A helical protein surface that mixes greasy and charged side chains poses an awkward chemical problem. A binder has to cover the leucines and aromatic rings without stranding the neighboring glutamates, lysines and arginines away from water. The target here, a TIGR02444 family protein from Pseudomonadota, presented such a surface to a 94-residue minibinder.

The target sequence: MSEPSSEAARSLWDYATAVYSRPGIPESILWFQDHCRGDVPIILFISWCSIRGVPVDHQLLAQIEQMVSVWHRDVVAPLRGLRRDLKTDSKGIVQETVFAFREKLKALELEAEHLELNALATLSYDETASVVPVSDQKRLIESGLVQYLEQLKCDVDAQTKEKISAFIACLLPEKTANE

The starting binder: SDDFDHFPPDERKVLEEKARAFAEAVERAKENEDPSLIIEPGAQYYKAAGQSAEIGRDIFRDAIRNSKTSSIAELIEEAASELMWRLVMSKLRD

Predicted complex (target, then binder):
């Protein structure tokens, strides 16, 4: 039993929770989810790799797809769909009862995303993290996100590029002037 | 680096108080090898973040019941980690 995959999962978890707590980050990531069918764990993983100097290219994106796409399609997305549908349609059941049930669905959706994040952590265990300049981190995040969104067949138009820039600005706000 | 800076000041104070109480409960649970000690403090922390206390209790009960770890301390840390994950990642997921 190897503990290195546990260390990567802990590191990615620490990163994901710290980042998602930052103002503007949840809004940015959920924009990609809602407009491009982007996956929250994958977006966090791309940025985690990029900040550590690890490029997310077509080869790694293929590994990501192979690792988590079935889980996302068959578990995470359906749970999200049920949660959203029940928000505005209690299906003939008492609304207060359905809202309590919805909270259980939300908890399962988040747990499913946690399992997905842990699986993603195993893809970069063997790679050596490096200290890279903030300008390189930003370039890697942008490149990885563009390639990911293109894989999803999302047009990376001017609006989408603006959203990518906003995400990067929220993620790395303090050192842009010195890069 | 403050996870809850976006909350109104009064709600932030309550949330920080419940977070501190939960952290203390985690340490007591490890010292006493009794994971049940985190259930109510975790539920109150979850409630302070705008979630259901009863769902929070169920999450902890299920995590404790279903844990595969051989260590009580690891079980408690895994349950606490799952609570923190759900609490943080639930933002804007209405």
């Amino acid at each position: 039993m190897s503990e290195p995959s546990s260390e990567a999962a802990r590191s990615l978890w620490d990163y994901a929770t710290a980042v998602y707590s930052r103002p503007g980050i949840p809004e940015s990531i959920l924009w990609f989810q809602d407009h491009c069918r982007g996956d929250v764990p994958i977006i966090l993983f791309i940025s985690w790799c990029s900040i550590r100097g690890v490029p997310v290219d077509h080869q790694l994106l293929a590994q990501i797809e192979q690792m988590v796409s079935v889980w996302h399609r068959d578990v995470v997305a359906p749970l999200r769909g049920l949660r959203r549908d029940l928000k505005t349609d209690s299906k003939g059941i008492v609304q207060e009862t359905v809202f309590a049930f919805r909270e259980k669905l939300k908890a399962l959706e988040l747990e499913a995303e946690h399992l997905e994040l842990n699986a993603l952590a195993t893809l970069s265990y063997d790679e050596t993290a490096s200290v890279v300049p903030v300008s390189d981190q930003k370039r890697l995040i942008e490149s990885g996100l563009v390639q990911y969104l293109e894989q999803l067949k999302c047009d990376v138009d001017a609006q989408t590029k603006e959203k990518i820039s906003a995400f990067i600005a929220c993620l790395l706000p303090e050192k842009t002037a010195n890069e | 680096s403050d996870d809850f800076d976006h909350f109104p000041p009064d709600e932030r104070k309550v949330l920080e108080e419940k977070a501190r109480a939960f952290a203390e409960a985690v340490e007591r649970a490890k010292e006493n090898e009794d994971p049940s000690l985190i259930i109510e403090p975790g539920a109150q922390y979850y409630k302070a973040a705008g979630q259901s206390a009863e769902i929070g209790r169920d999450i902890f009960r299920d995590a404790i019941r279903n844990s595969k770890t051989s260590s009580i301390a690891e079980l408690i840390e895994e349950a606490a980690s799952e609570l923190m994950w759900r609490l943080v990642m639930s933002k804007l997921r209405d």

All structures and binding outcomes here are computed predictions, not measurements. Each variant was built on the best design so far, the incumbent, and compared with it.

The first variant was D3W+M89L. D3, in the binder's first helix, had no steady contact with the target, while M89, in its fifth helix, rested against target Y20. With both substitutions installed, the binder was predicted to be far inferior. It could not be placed on the target with confidence, so there were no contacts to explain the loss or assign it to either change.

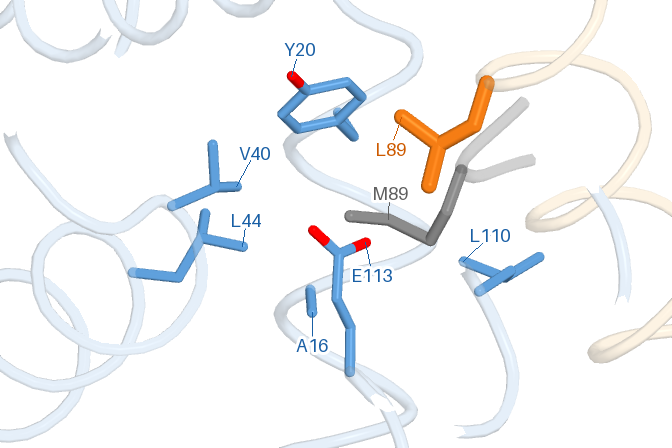
M89L near target Y20, V40 and L110, with the old side chain in gray, the new one in orange and target residues in blue. Throughout, dashed lines are the polar contacts of just the one model drawn; the text goes by what most predictions agree on, which may be fewer bonds.

M89F+L92R changed the same methionine along with binder L92, which lay against target P26, E27 and L30. The predicted outcome, relative to the starting design, was a loss. F89 reached target A16, T17, Y20, V40 and L44, and R92 formed a salt bridge with target E27, but binder K91 lost its hold on target Y20 and P26. The bulkier pair may have displaced the end of the helix.

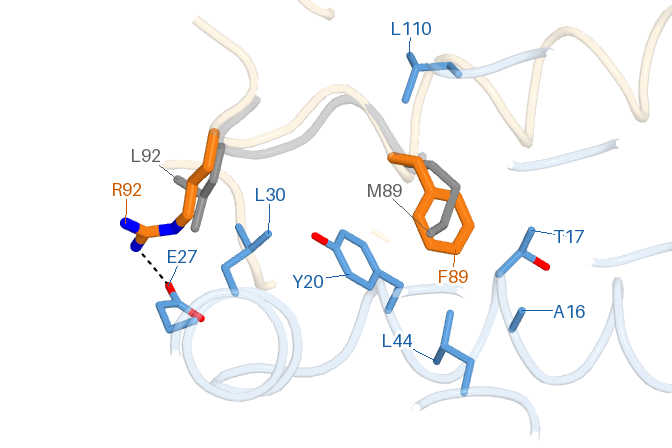
M89F+L92R among target residues including T17, Y20, E27 and L30.

D3F, on its own, put an aromatic ring in place of the unengaged aspartate. This change seemed to help predicted binding, and it was carried forward. F3 only grazed target S21, but the binder shifted: its H6 hydrogen-bonded to the backbone of S21, and its S81 engaged target R10 and D14. Binder E82 gave up a hydrogen bond to target H114 while escaping the like charge of target E111. The benefit probably came through this repositioning.

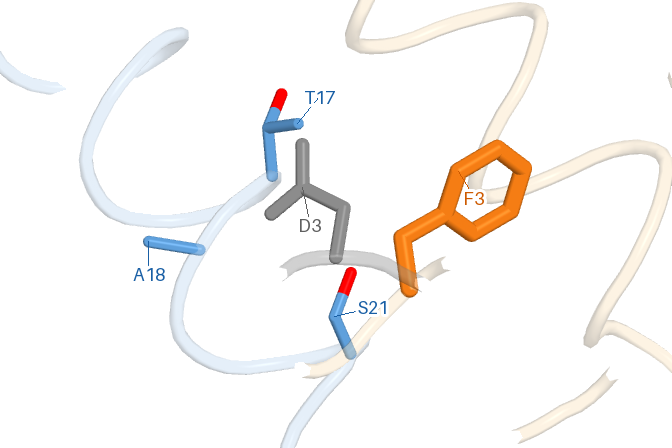
D3F beside target T17, A18 and S21.

Next came E82T+L92F. In the shifted pose, E82 touched target W13 and H114, and L92 touched target Y20 and P26. The variant was expected to be better able to bind, and it became the incumbent. T82 kept the H114 contact, F92 kept both of the leucine's partners, and the backbone of binder R93 gained a hydrogen bond to target K106. A phenyl ring plausibly suits the ring faces of tyrosine and proline, though removing the acid at 82 may also have mattered.

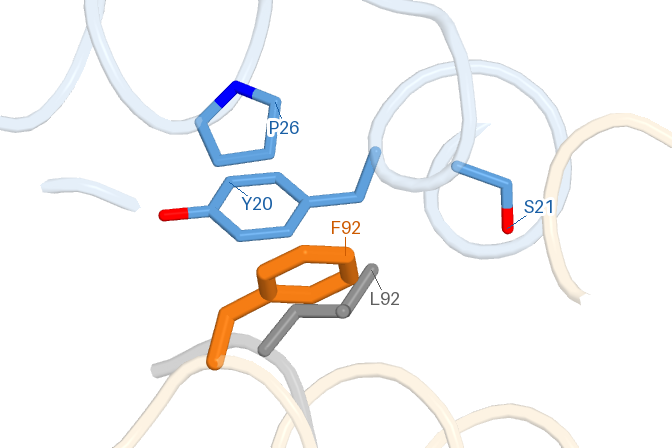
L92F with target Y20, S21 and P26.

I55A+E78Y altered two helices. I55, in the binder's fourth, leaned on target E103, K104 and A107, while E78, in the fifth, lay against target W13. Computationally, this variant bound unfavorably compared with the incumbent. A55 made no lasting contact, and although Y78 still met W13, binder W85 no longer did. Either the shortened side chain or crowding by the tyrosine could have been responsible.

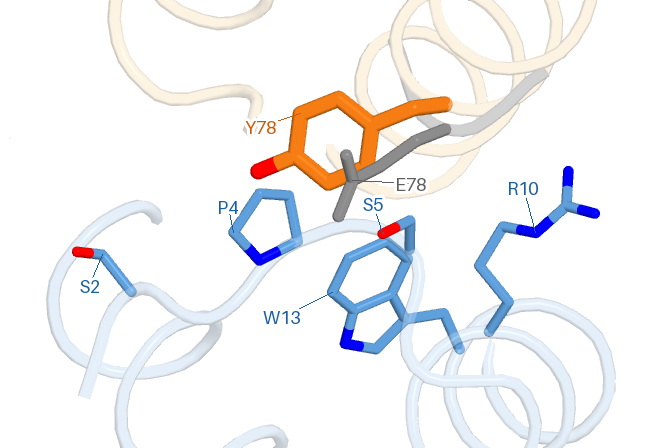
E78Y near target residues including R10 and W13.

E78R+S81D reversed the charge beside target W13 and replaced a serine that touched target R10 and hydrogen-bonded to target D14. Predicted binding was reduced. R78 merely brushed target S6, R10 and W13, while D81 sat against W13 with its negative charge close to D14. Trading a hydrogen bond for repulsion between two acids is a likely cost, although the two substitutions were not separated.

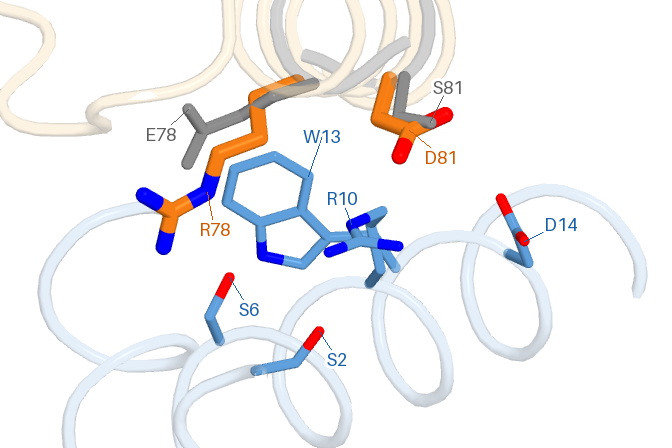
E78R+S81D with target S6, R10, W13 and D14.

F92V put a small, branched side chain where the ring had covered target Y20 and P26. With valine installed, the modeled binder proved far inferior. V92 reached the same two residues, but the backbones of binder R93 and D94 lost their hydrogen bonds to target K106 and R102. A larger side chain here probably buries more surface and helps position the binder's tail, and valine's modest preference for helices may have added to the cost.

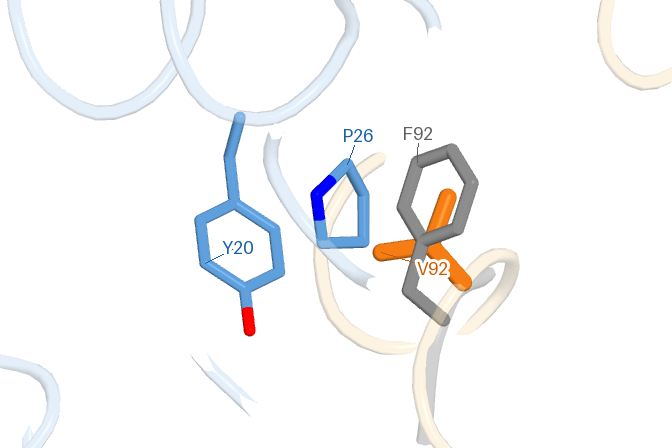
F92V against target Y20 and P26.

Q51G+I55V trimmed a loop glutamine that skimmed target E103 and K106, together with the isoleucine resting on target E103, K104 and A107. The computed outcome was a wash, and the incumbent stayed. G51 remained faintly in touch with E103, and V55 still pressed on K104. Valine may preserve enough of a contact that alanine had lost altogether, and the glutamine apparently contributed little.

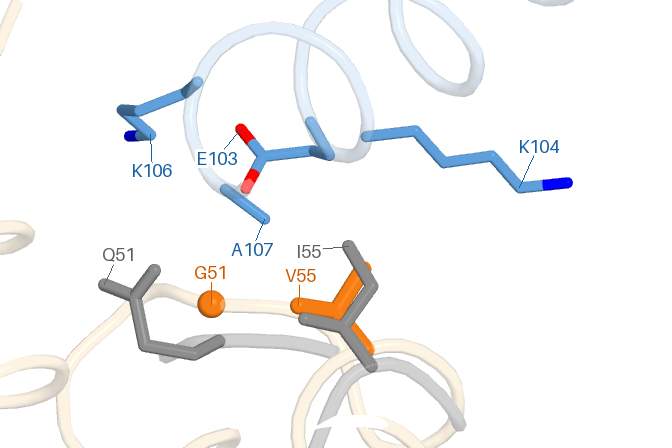
Q51G+I55V opposite target E103, K104, K106 and A107.

D2E lengthened an acidic side chain in the first helix that lay against target S21 and R22. The change seemed to do almost nothing to predicted binding and was not kept. E2 touched target R22 and P23 and formed a salt bridge with the arginine. An ion pair at the rim of an interface competes with water, which may explain why it brought no clear return.

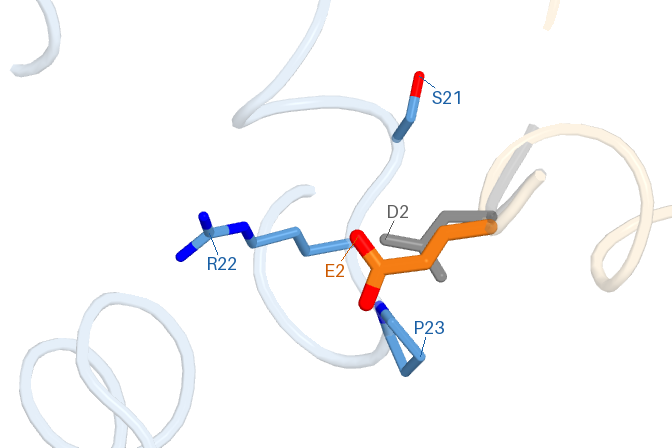
D2E alongside target S21, R22 and P23.

In E77D+R86F, the outgoing glutamate had only glancing contact with target R10. The outgoing arginine stretched across target L110 and E111 and hydrogen-bonded to the backbone of target A107. This variant was predicted to be better able to bind, and it took over as the incumbent. D77 remained marginal, F86 covered L110 and E111, and binder W85 gained a hydrogen bond to the L110 backbone. Phenylalanine may cover that leucine without the cost of drawing a charge out of water, but the gain belongs to the pair.

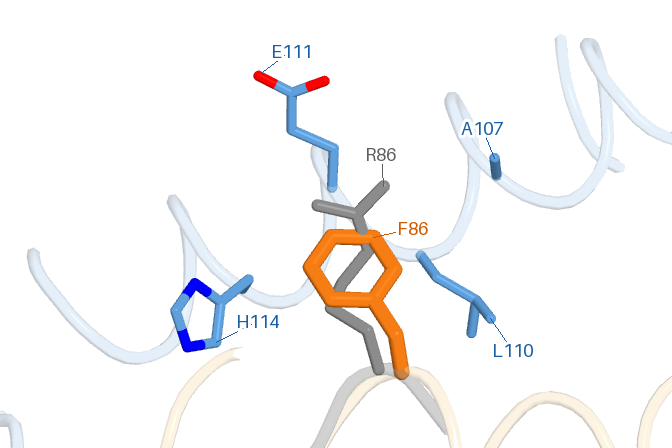
R86F facing target A107, L110, E111 and H114.

F3H+E78Q exchanged the ring that grazed target S21 for a more polar one and neutralized the glutamate on target W13. In the computation, it bound far less favorably than the incumbent. H3 hydrogen-bonded to S21, and Q78 touched target R10 as well as W13. Elsewhere, binder D2 parted from target R22, and binder M89 from target L110. These modest changes do not readily explain so large a drop.

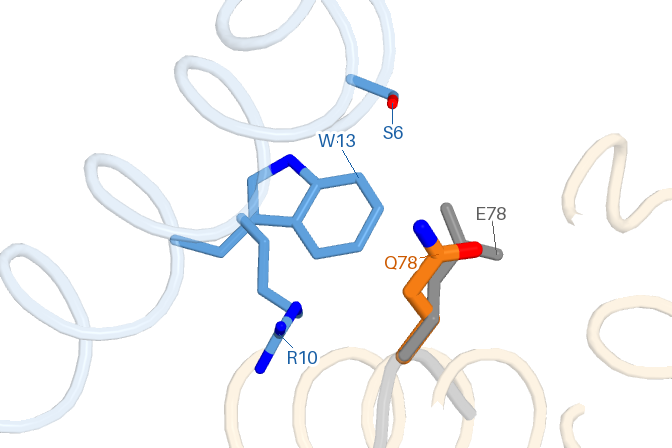
E78Q with target S6, R10 and W13.

S70F+R93K changed two loop residues. S70 hardly reached target M1, whereas R93 formed salt bridges with target E109 and E113, touched K106 and L110, and sat near the target's positive R80 and R83. Predicted binding was essentially unchanged, so the incumbent remained. F70 found no steady partner, and K93 kept both salt bridges, suggesting that either long, positive side chain can serve there.

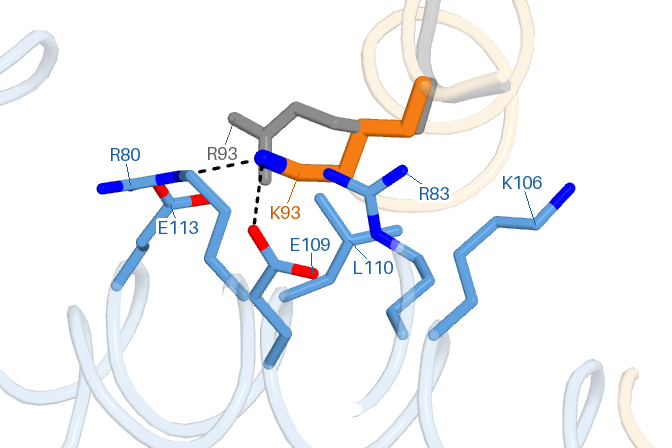
R93K among target residues including R80, R83, E109 and E113.

W85F shrank a fifth-helix tryptophan that contacted target A16, T17, E113, H114 and L117 and donated a hydrogen bond to the backbone of target L110. With phenylalanine installed, the binder was predicted to be about equivalent, and the tryptophan stayed. F85 could not make the hydrogen bond but still spanned A16, H114 and L117. An aromatic ring bridging those residues seems to supply most of what this position offers.

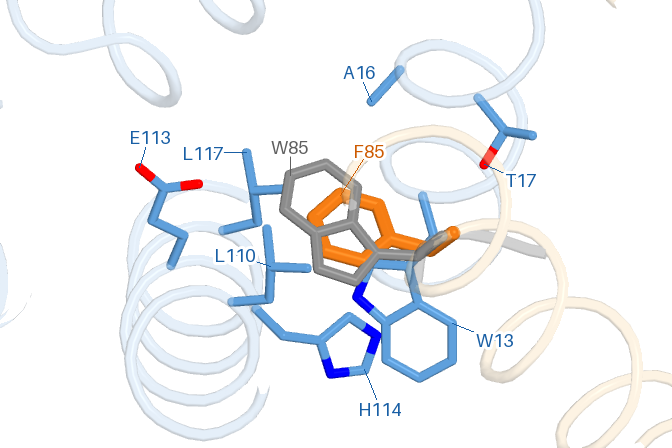
W85F surrounded by target residues including A16, H114 and L117.

F86W enlarged the neighboring ring, which lay on target L110 and E111. Against the incumbent, the modeled result was a loss. W86 touched the same pair, but binder W85 lost its hydrogen bond to the L110 backbone. Since W85F had managed without that bond, its loss is an incomplete explanation, and the larger ring may simply have fitted less well.

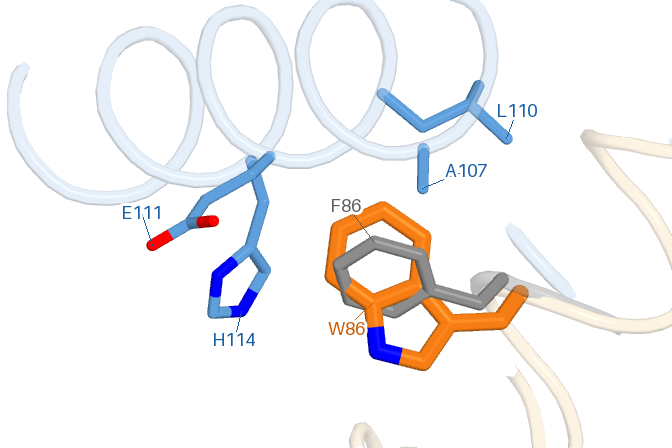
F86W next to target A107, L110, E111 and H114.

W85V removed the aromatic ring that reached from target A16 and T17 across to E113, H114 and L117. This change appeared to hurt predicted binding badly. V85 was left with only a hydrogen bond from its backbone to T17, and binder F86 replaced binder T82 against H114. Given that phenylalanine was tolerated, the likely trouble was that valine was too short to fill the space.

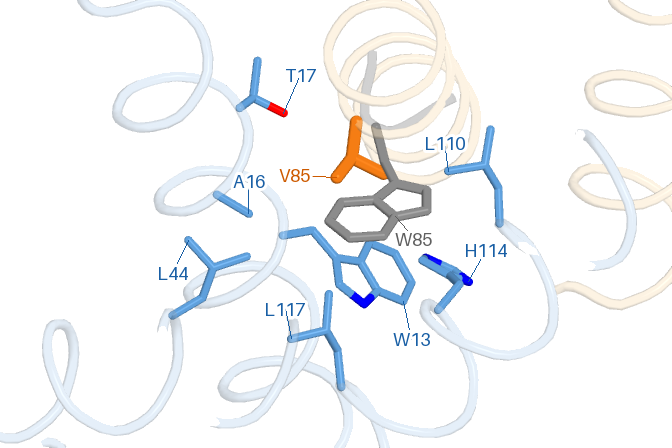
W85V amid target residues including A16, T17, H114 and L117.

V88S+S90V swapped polar and nonpolar character at two fifth-helix positions. V88 nestled against target T17 and Y20, while S90 lightly touched target K106 and L110. The variant was expected to be much less able to bind. S88 kept T17 but lost Y20, V90 settled against K106 and L110, and binder D62 came near the like charge of target E111. Extra packing at 90 apparently could not replace nonpolar cover on Y20, though neither substitution was tested alone.

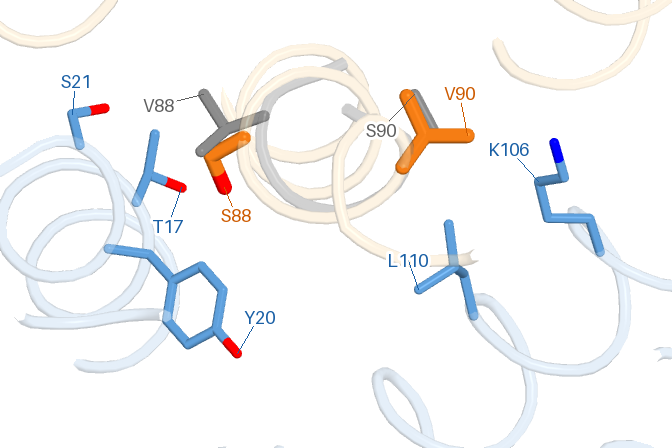
V88S+S90V with target T17, Y20, K106 and L110.

The best design overall therefore carried D3F, E82T+L92F and E77D+R86F. It was predicted to bind far better than the start, with a confidently modeled interface.

Its sequence: SDFFDHFPPDERKVLEEKARAFAEAVERAKENEDPSLIIEPGAQYYKAAGQSAEIGRDIFRDAIRNSKTSSIAELIDEAASTLMWFLVMSKFRD

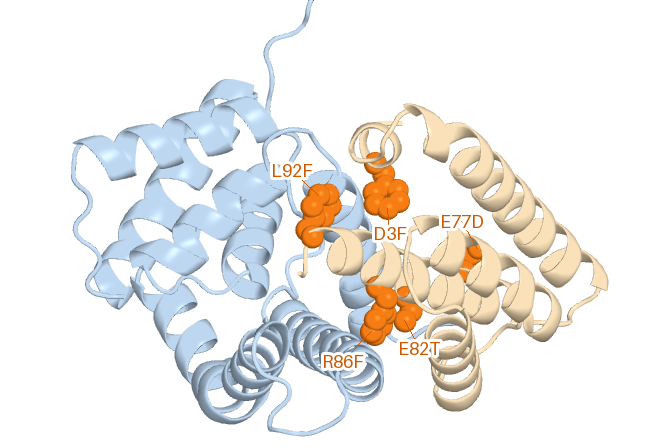
The whole final complex, with the target in pale blue, the binder in pale orange and side chains that differ from the start as orange spheres.

Against this target, the predictions favor a binder whose fifth helix presents a row of well-sized nonpolar side chains. Position 85 needs a ring, tryptophan or phenylalanine, reaching target A16, H114 and L117. Phenylalanine is preferred at 86, over target L110, and at 92, over target Y20 and P26. Between them, V88 and M89 cover the same tyrosine and are best retained, although they were only varied in pairs.

Around that core, the models favor a positive residue at binder position 93 for target E109 and E113, a small hydrogen-bond donor at 81 for target D14, and isoleucine or valine at 55 against target K104. Phenylalanine at 3 appears to help indirectly, through the pose. Every variant that replaced binder E78 fared worse, though each carried a second change. The things to avoid are valine at 85 or 92, tryptophan at 86 and, less certainly, a polar residue at 88 or an acid facing target D14.